Biochemist: Our target is a bacterial NmrA-like domain-containing protein. The site spans several helices and loops, with a hydrophobic patch flanked by polar residues.

The target sequence is MRDTILVTGGTGKTGRRIVQQLEARAIPVKAASRTTNAPNRVRFDWYDATSFVAALKDVRSVYLIAPADTVESLDAMRPFLEQAIAAGVERFVLLSSSSIEQGGPLMGQVHEWLAQQSVPYTVLRPSWFMQNFSESQHLMGICHADMIRSATDDGKVGFIDAEDIATVAVEALTDPNFSHTELILTGPAAISYDEVAQIVSDAIGRPISHKRLDARKLGEMFREMGVAADFADVLVQLDIAISEGVENRTTDNVHTVTGREAGSFEAFAQREAAVWKVES

The starting 64-residue minibinder is MSDEEKAKEEIYGYLVFLREYHVLPDATFNMEVPLSKNRIVDVKAKTKYLGDDDYSIKVEIKDD

Modelled complex:
């Protein structure tokens, strides 16, 4: 009997939260990893088909995070997806982005491919993660420099808590009658990076500012990091798009799926305050 | 945290961000790193992606 959920990207921001939520509900779960250095993991490598059989054993539903090392997401993922369908997987849940439509680049190609199959699927399209400030590119600036740097100007974003993404994903992975094929996920309010800085300041009792970069300087930073010029331009364009209002929206989809309101940035900041408080 | 440790953590945060957009600089590069409110330094970094969320990161801080 197939009863297990396979979580690819099981150590990342959403994947680890999905694993934790499934375990708390006593639902069988395998966290995929290129290594097997934890007891609840299965070895999985997109480029090694010999890893697919064990990963797919007893699996009913799969959470998909595309491999990070290529822009040709569908080409990398298709061998596994075809084998998963042949093995009888009953549902796929794909992590995409609010900036990537069906048929677009990266996960948009995987989205389009899944839509042509007979297997149920849901594509999650979250806005920017609140965890960018507690776990990735903005963390150390807050901790050690009292600043958040961006080229977003006054642009607003419906930042989403990765915990809420995980809760929606768990519902899609576990409910056999889940009917949504695509969900744009946001938090409850669209806020600017100035507002983020103020919310963080209030949570930790220390002033944090938003340092506004121009787009050229941001692009120079990425190119100096060895990012190819075309990719550097794409990354800069993400902040430009925010400055132009592209992410200035909210949806009710967290509430629609879970029955609960999406967590606010304020609630997130209060919860994560200790991460930003450093010894003076 | 030493200046070197702060620099590695700043670089790690950007590598996680870049990986989420399928950009994985497996190379030597330079980056401005804010070590404190009033101190931004140039850092030369050498990185290698090791899978999952793991990187090898070596840094040289350029005091200039």

Structural biologist: All the structures and binding changes we discuss are computed predictions rather than measurements.

Biochemist: Binder loop residue V23 rests against target V227 and F231, while D52, in another loop, hydrogen-bonds to target S33 and the R34 backbone. How do you rate V23S+D52E?

Structural biologist: Very harmful, by prediction. The design has no reliable placement on the target. Serine may sacrifice a hydrophobic contact, though the substitutions aren't separated.

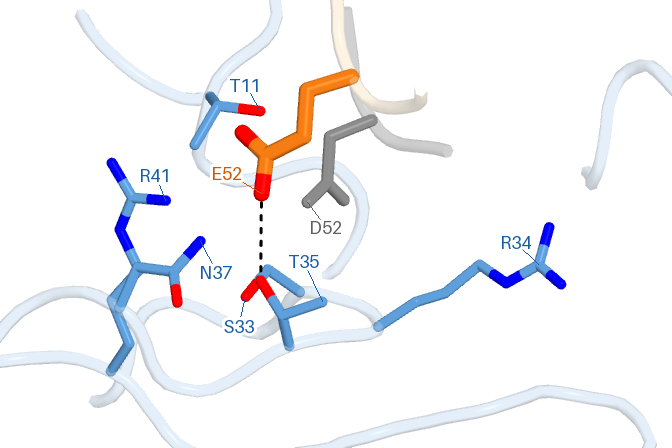
D52E near target S33 and R34, with the old side chain gray, the new one orange and target residues blue. Throughout, dashed lines are the polar contacts of just the one model drawn; the text goes by what most predictions agree on, which may be fewer bonds.

Biochemist: In the binder's helix, K6 touches target H144 and E9 touches target M140. Does it bind better with K6R+E9K?

Structural biologist: No, predicted binding is worse. Both positions keep their partners, so the contacts don't explain the decline.

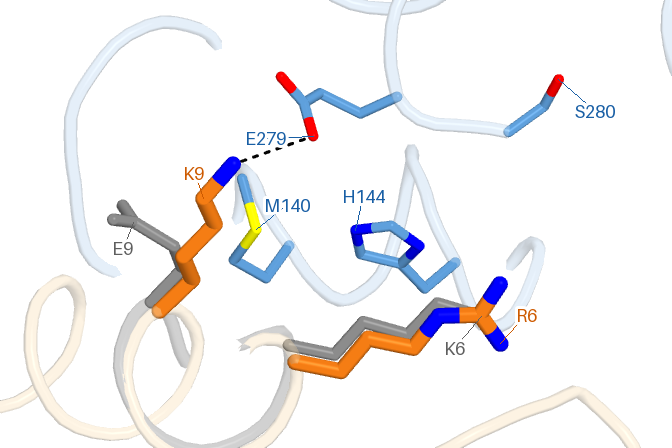
K6R+E9K beside target M140 and H144.

Biochemist: Would swapping the reference, our best design so far, for Y14W+K37P+D52E improve things? Helical Y14 meets target Q137 and M225, loop residue K37 grazes target H144 through M147, and D52 bonds to target S33 and R34.

Structural biologist: Yes, a large predicted improvement, and this becomes the reference. W14 lies against target Q137, M221 and F222, P37 settles on target A145 and D146, and E52 keeps the hydrogen bonds. Binder N30 loses its backbone bond to target E224. The larger ring or stiffer loop may help, but neither is isolated. D52E's presence here points to V23S as the earlier problem.

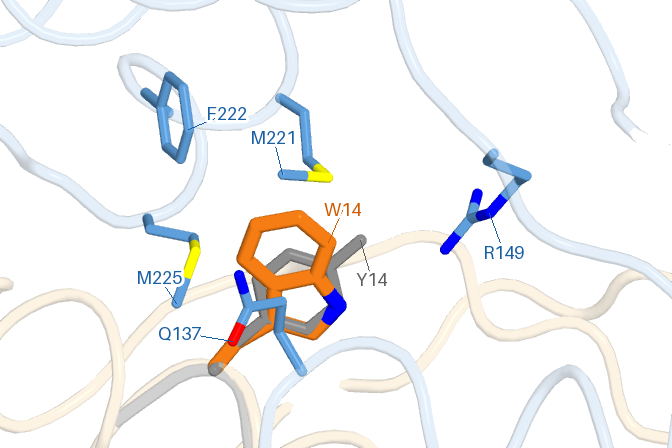
Y14W among target Q137, M221, F222 and M225.

Biochemist: Rate D26N+L35E+S36T. Binder loop residue D26 touches target G226 and bonds backbone to backbone with target M225; strand residues L35 and S36 skim target H144.

Structural biologist: Most likely very harmful to modelled binding. No dependable binding arrangement emerges, so I can't trace the cause.

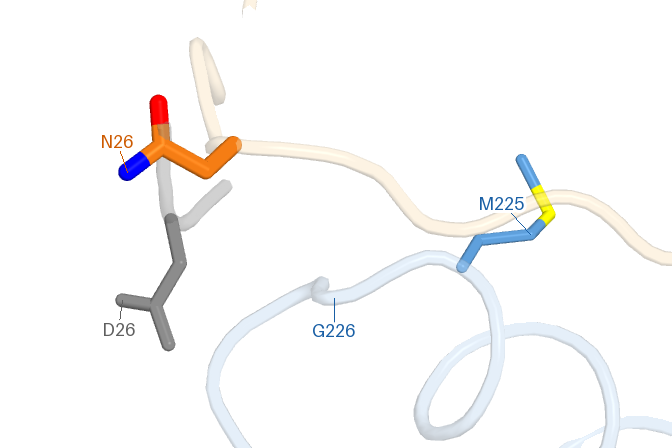
D26N beside target M225 and G226.

Biochemist: Is binding better with E9G+V23M+E52Y? Binder E9 contacts target M140, V23 contacts target V227, F231 and L235, and E52 bonds to target S33 and R34.

Structural biologist: No, it's predicted to be far worse. G9 hardly reaches target M140, while M23 keeps its partners. Y52 lies along target A32 through R34, trading the old hydrogen bonds for one to the target's F44 backbone. Although contacts appear elsewhere, glycine may destabilize the helix, or the bulkier residues may fit poorly.

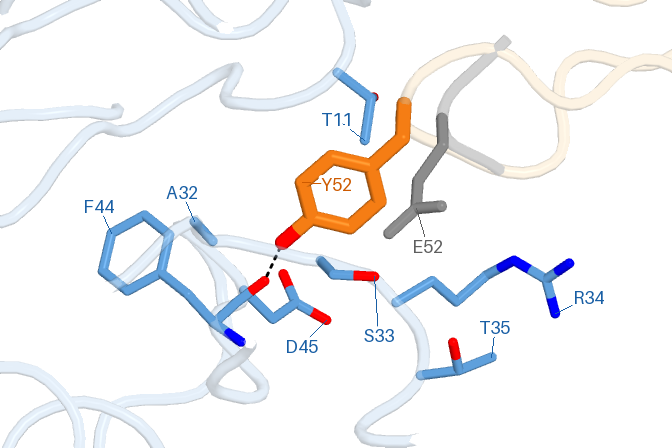
E52Y near target A32, S33, R34 and F44.

Biochemist: The binder's helical L18 nestles against target F222, M225 and V227, and E52 has its usual hydrogen bonds. Would L18E+E52D improve on the reference?

Structural biologist: No, a large predicted setback. The binder shifts, putting E18 against target W128 and breaking the salt bridge from binder E20 to target K13. D52 loses the bond to target S33. I suspect the cost of burying a carboxylate in a hydrophobic patch.

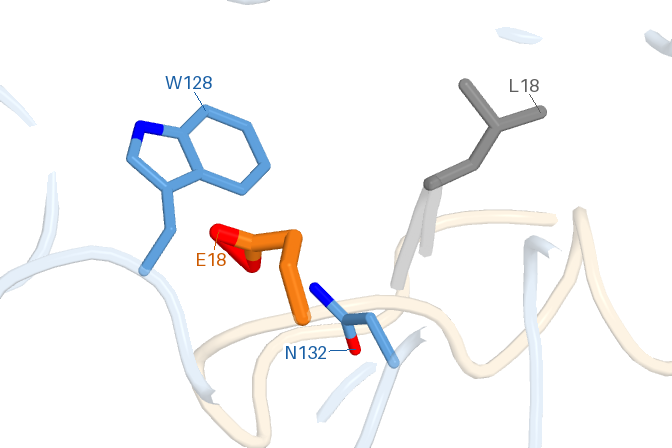
L18E near target W128 and N132, with the old binder laid onto the new pose.

Biochemist: How would you rate M31N+P37A? Binder strand residue M31 touches target M225, and P37 sits on target A145 and D146.

Structural biologist: Harmful, the prediction suggests. N31 still meets target M225, but A37 only brushes the surface. Losing methionine's hydrophobicity or proline's rigidity could outweigh the returning bond between binder N30 and target E224.

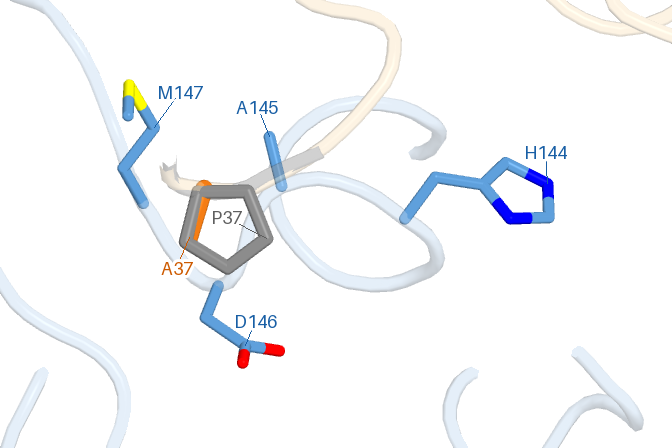
P37A alongside target H144 through M147.

Biochemist: Binder loop residue L24 grazes target D69, G226 and V227; D42, in the second strand, has no lasting target contact. Does L24K+D42K bind better?

Structural biologist: Yes, predicted binding is better, and both substitutions join the reference. Their contacts are essentially unchanged and don't explain the gain. Longer-range attraction between K24 and the target's acidic D69 is one possibility.

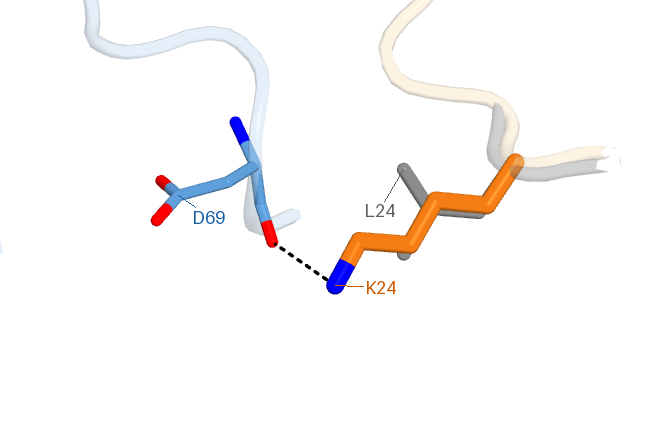
L24K beside target D69.

Biochemist: Would switching to H22G+L35V+E52D help? Binder loop residue H22 fits against target A66, A68 and L106 and hydrogen-bonds to the T70 backbone. L35 skims target H144, and E52 now also forms a salt bridge with target R41.

Structural biologist: No, expect a large setback. G22 merely grazes target A68, V35 stays peripheral, and D52 loses the hydrogen bonds and salt bridge. Removing the ring and shortening the acid plausibly loosen both loops.

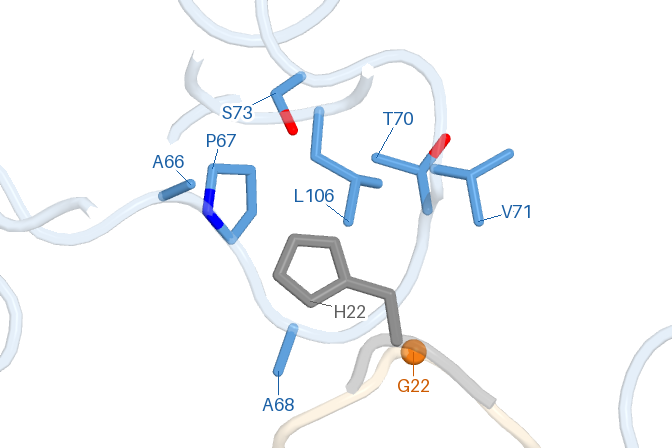
H22G among target A66, A68, T70 and L106.

Biochemist: Rate K6N+Y21T. In the binder's helix, K6 touches target H144, and Y21 lies against target W128, L235 and L238.

Structural biologist: Harmful, as modelled. N6 gains a hydrogen bond to target H144, but T21 reaches only target L235. Threonine is probably too small to replace a ring here.

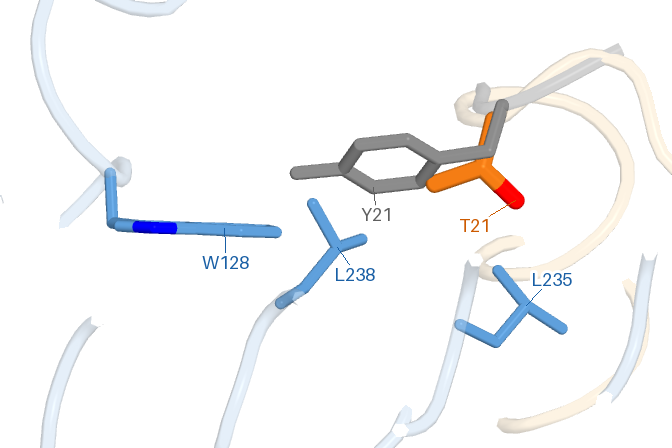
Y21T facing target W128, L235 and L238.

Biochemist: Does D26E+S36T bind better? Binder D26 has its backbone bond to target M225 and contact with G226, while S36 brushes target H144 and A145.

Structural biologist: No, predicted binding is about the same, so the reference stays. Those contacts persist, and a backbone bond needn't depend on the side chain. Tolerance of S36T here casts suspicion on L35E or D26N earlier.

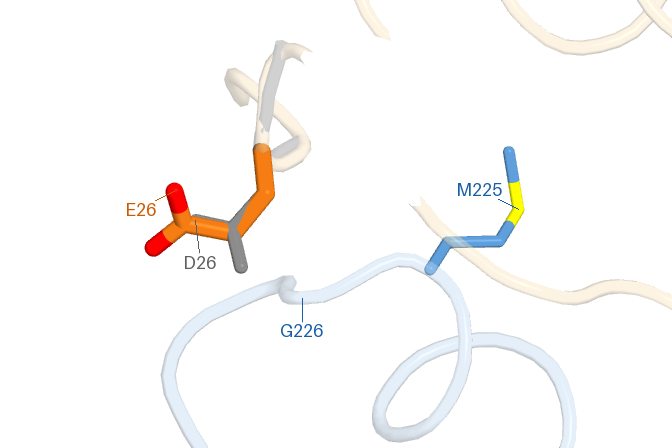
D26E beside target M225 and G226.

Biochemist: Would Y12K+H22Y+P25N improve our hit? Helical Y12 has no consistent target partner, H22 holds target A66, A68, T70 and L106, and loop residue P25 touches target M225.

Structural biologist: No, a large computed setback, with no trustworthy placement. Tyrosine may not fit histidine's niche, or losing proline may slacken the loop, but the cause is unresolved.

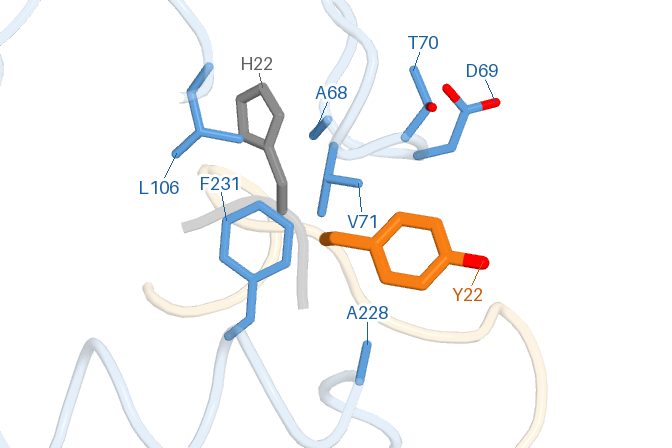
H22Y near target A68, T70 and L106.

Biochemist: What's your rating of K6P+Y12I+P34L? Binder K6 meets target H144, Y12 still lacks a partner, and strand residue P34 rests on target A145 and R149.

Structural biologist: Very harmful, according to the prediction. The binder's position is too uncertain to read contacts. Proline may disrupt the helix, though the other substitutions could contribute.

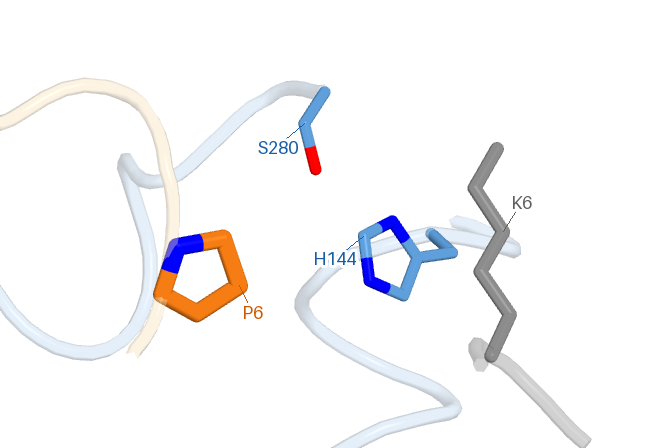
K6P near target H144 and S280, with the variant laid onto the earlier design's pose.

Biochemist: Is binding better with Y21H+D26A? Binder Y21 contacts target W128, L235 and L238, and D26 contacts target M225 and G226.

Structural biologist: Yes, it's predicted to be better, making this the reference. H21 keeps tyrosine's partners, unlike threonine. A26 loses contact with target G226 but retains the backbone bond to M225. A compact ring or the removal of a negative charge may help; the contacts don't settle it.

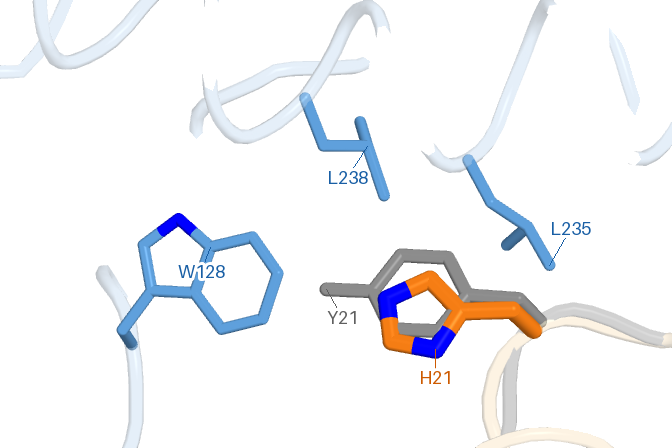
Y21H facing target W128, L235 and L238.

Biochemist: Which design is best overall?

Structural biologist: The one carrying Y14W+Y21H+L24K+D26A+K37P+D42K+D52E. It has a confidently modelled interface and far better predicted binding than the start.

Its sequence is MSDEEKAKEEIYGWLVFLREHHVKPAATFNMEVPLSPNRIVKVKAKTKYLGEDDYSIKVEIKDD

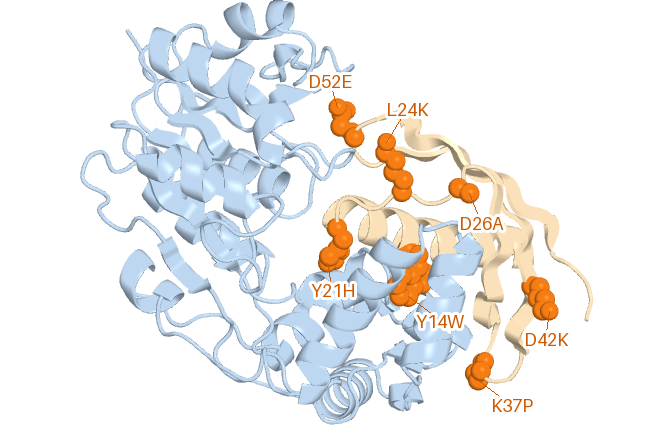
The final complex, with the target pale blue, the binder pale orange and side chains that differ from the start as orange spheres.

Biochemist: So what does this target want from a binder?

Structural biologist: The predictions favor a hydrophobic center, with binder W14, F17, L18 and V23 covering target W128, M221, F222, M225, V227, F231 and L235. Beside it, they favor a ring at binder position 21 and histidine at 22, which both packs and hydrogen-bonds to the target backbone.

Around that center, the favored design has salt bridges from binder E10 and E20 to target R149 and K13, respectively. It places prolines at 34 and 37 against target A145, lysine at 24 by target D69, and glutamate at 52 by target S33 and R34. Binder position 26 bonds through its backbone and needs no acid.

The predictions disfavor designs with a charge at binder position 18, serine at 23, small side chains at 21 or 22, or glycine or proline introduced early in the helix. Since the substitutions come in groups, each of these preferences remains an inference.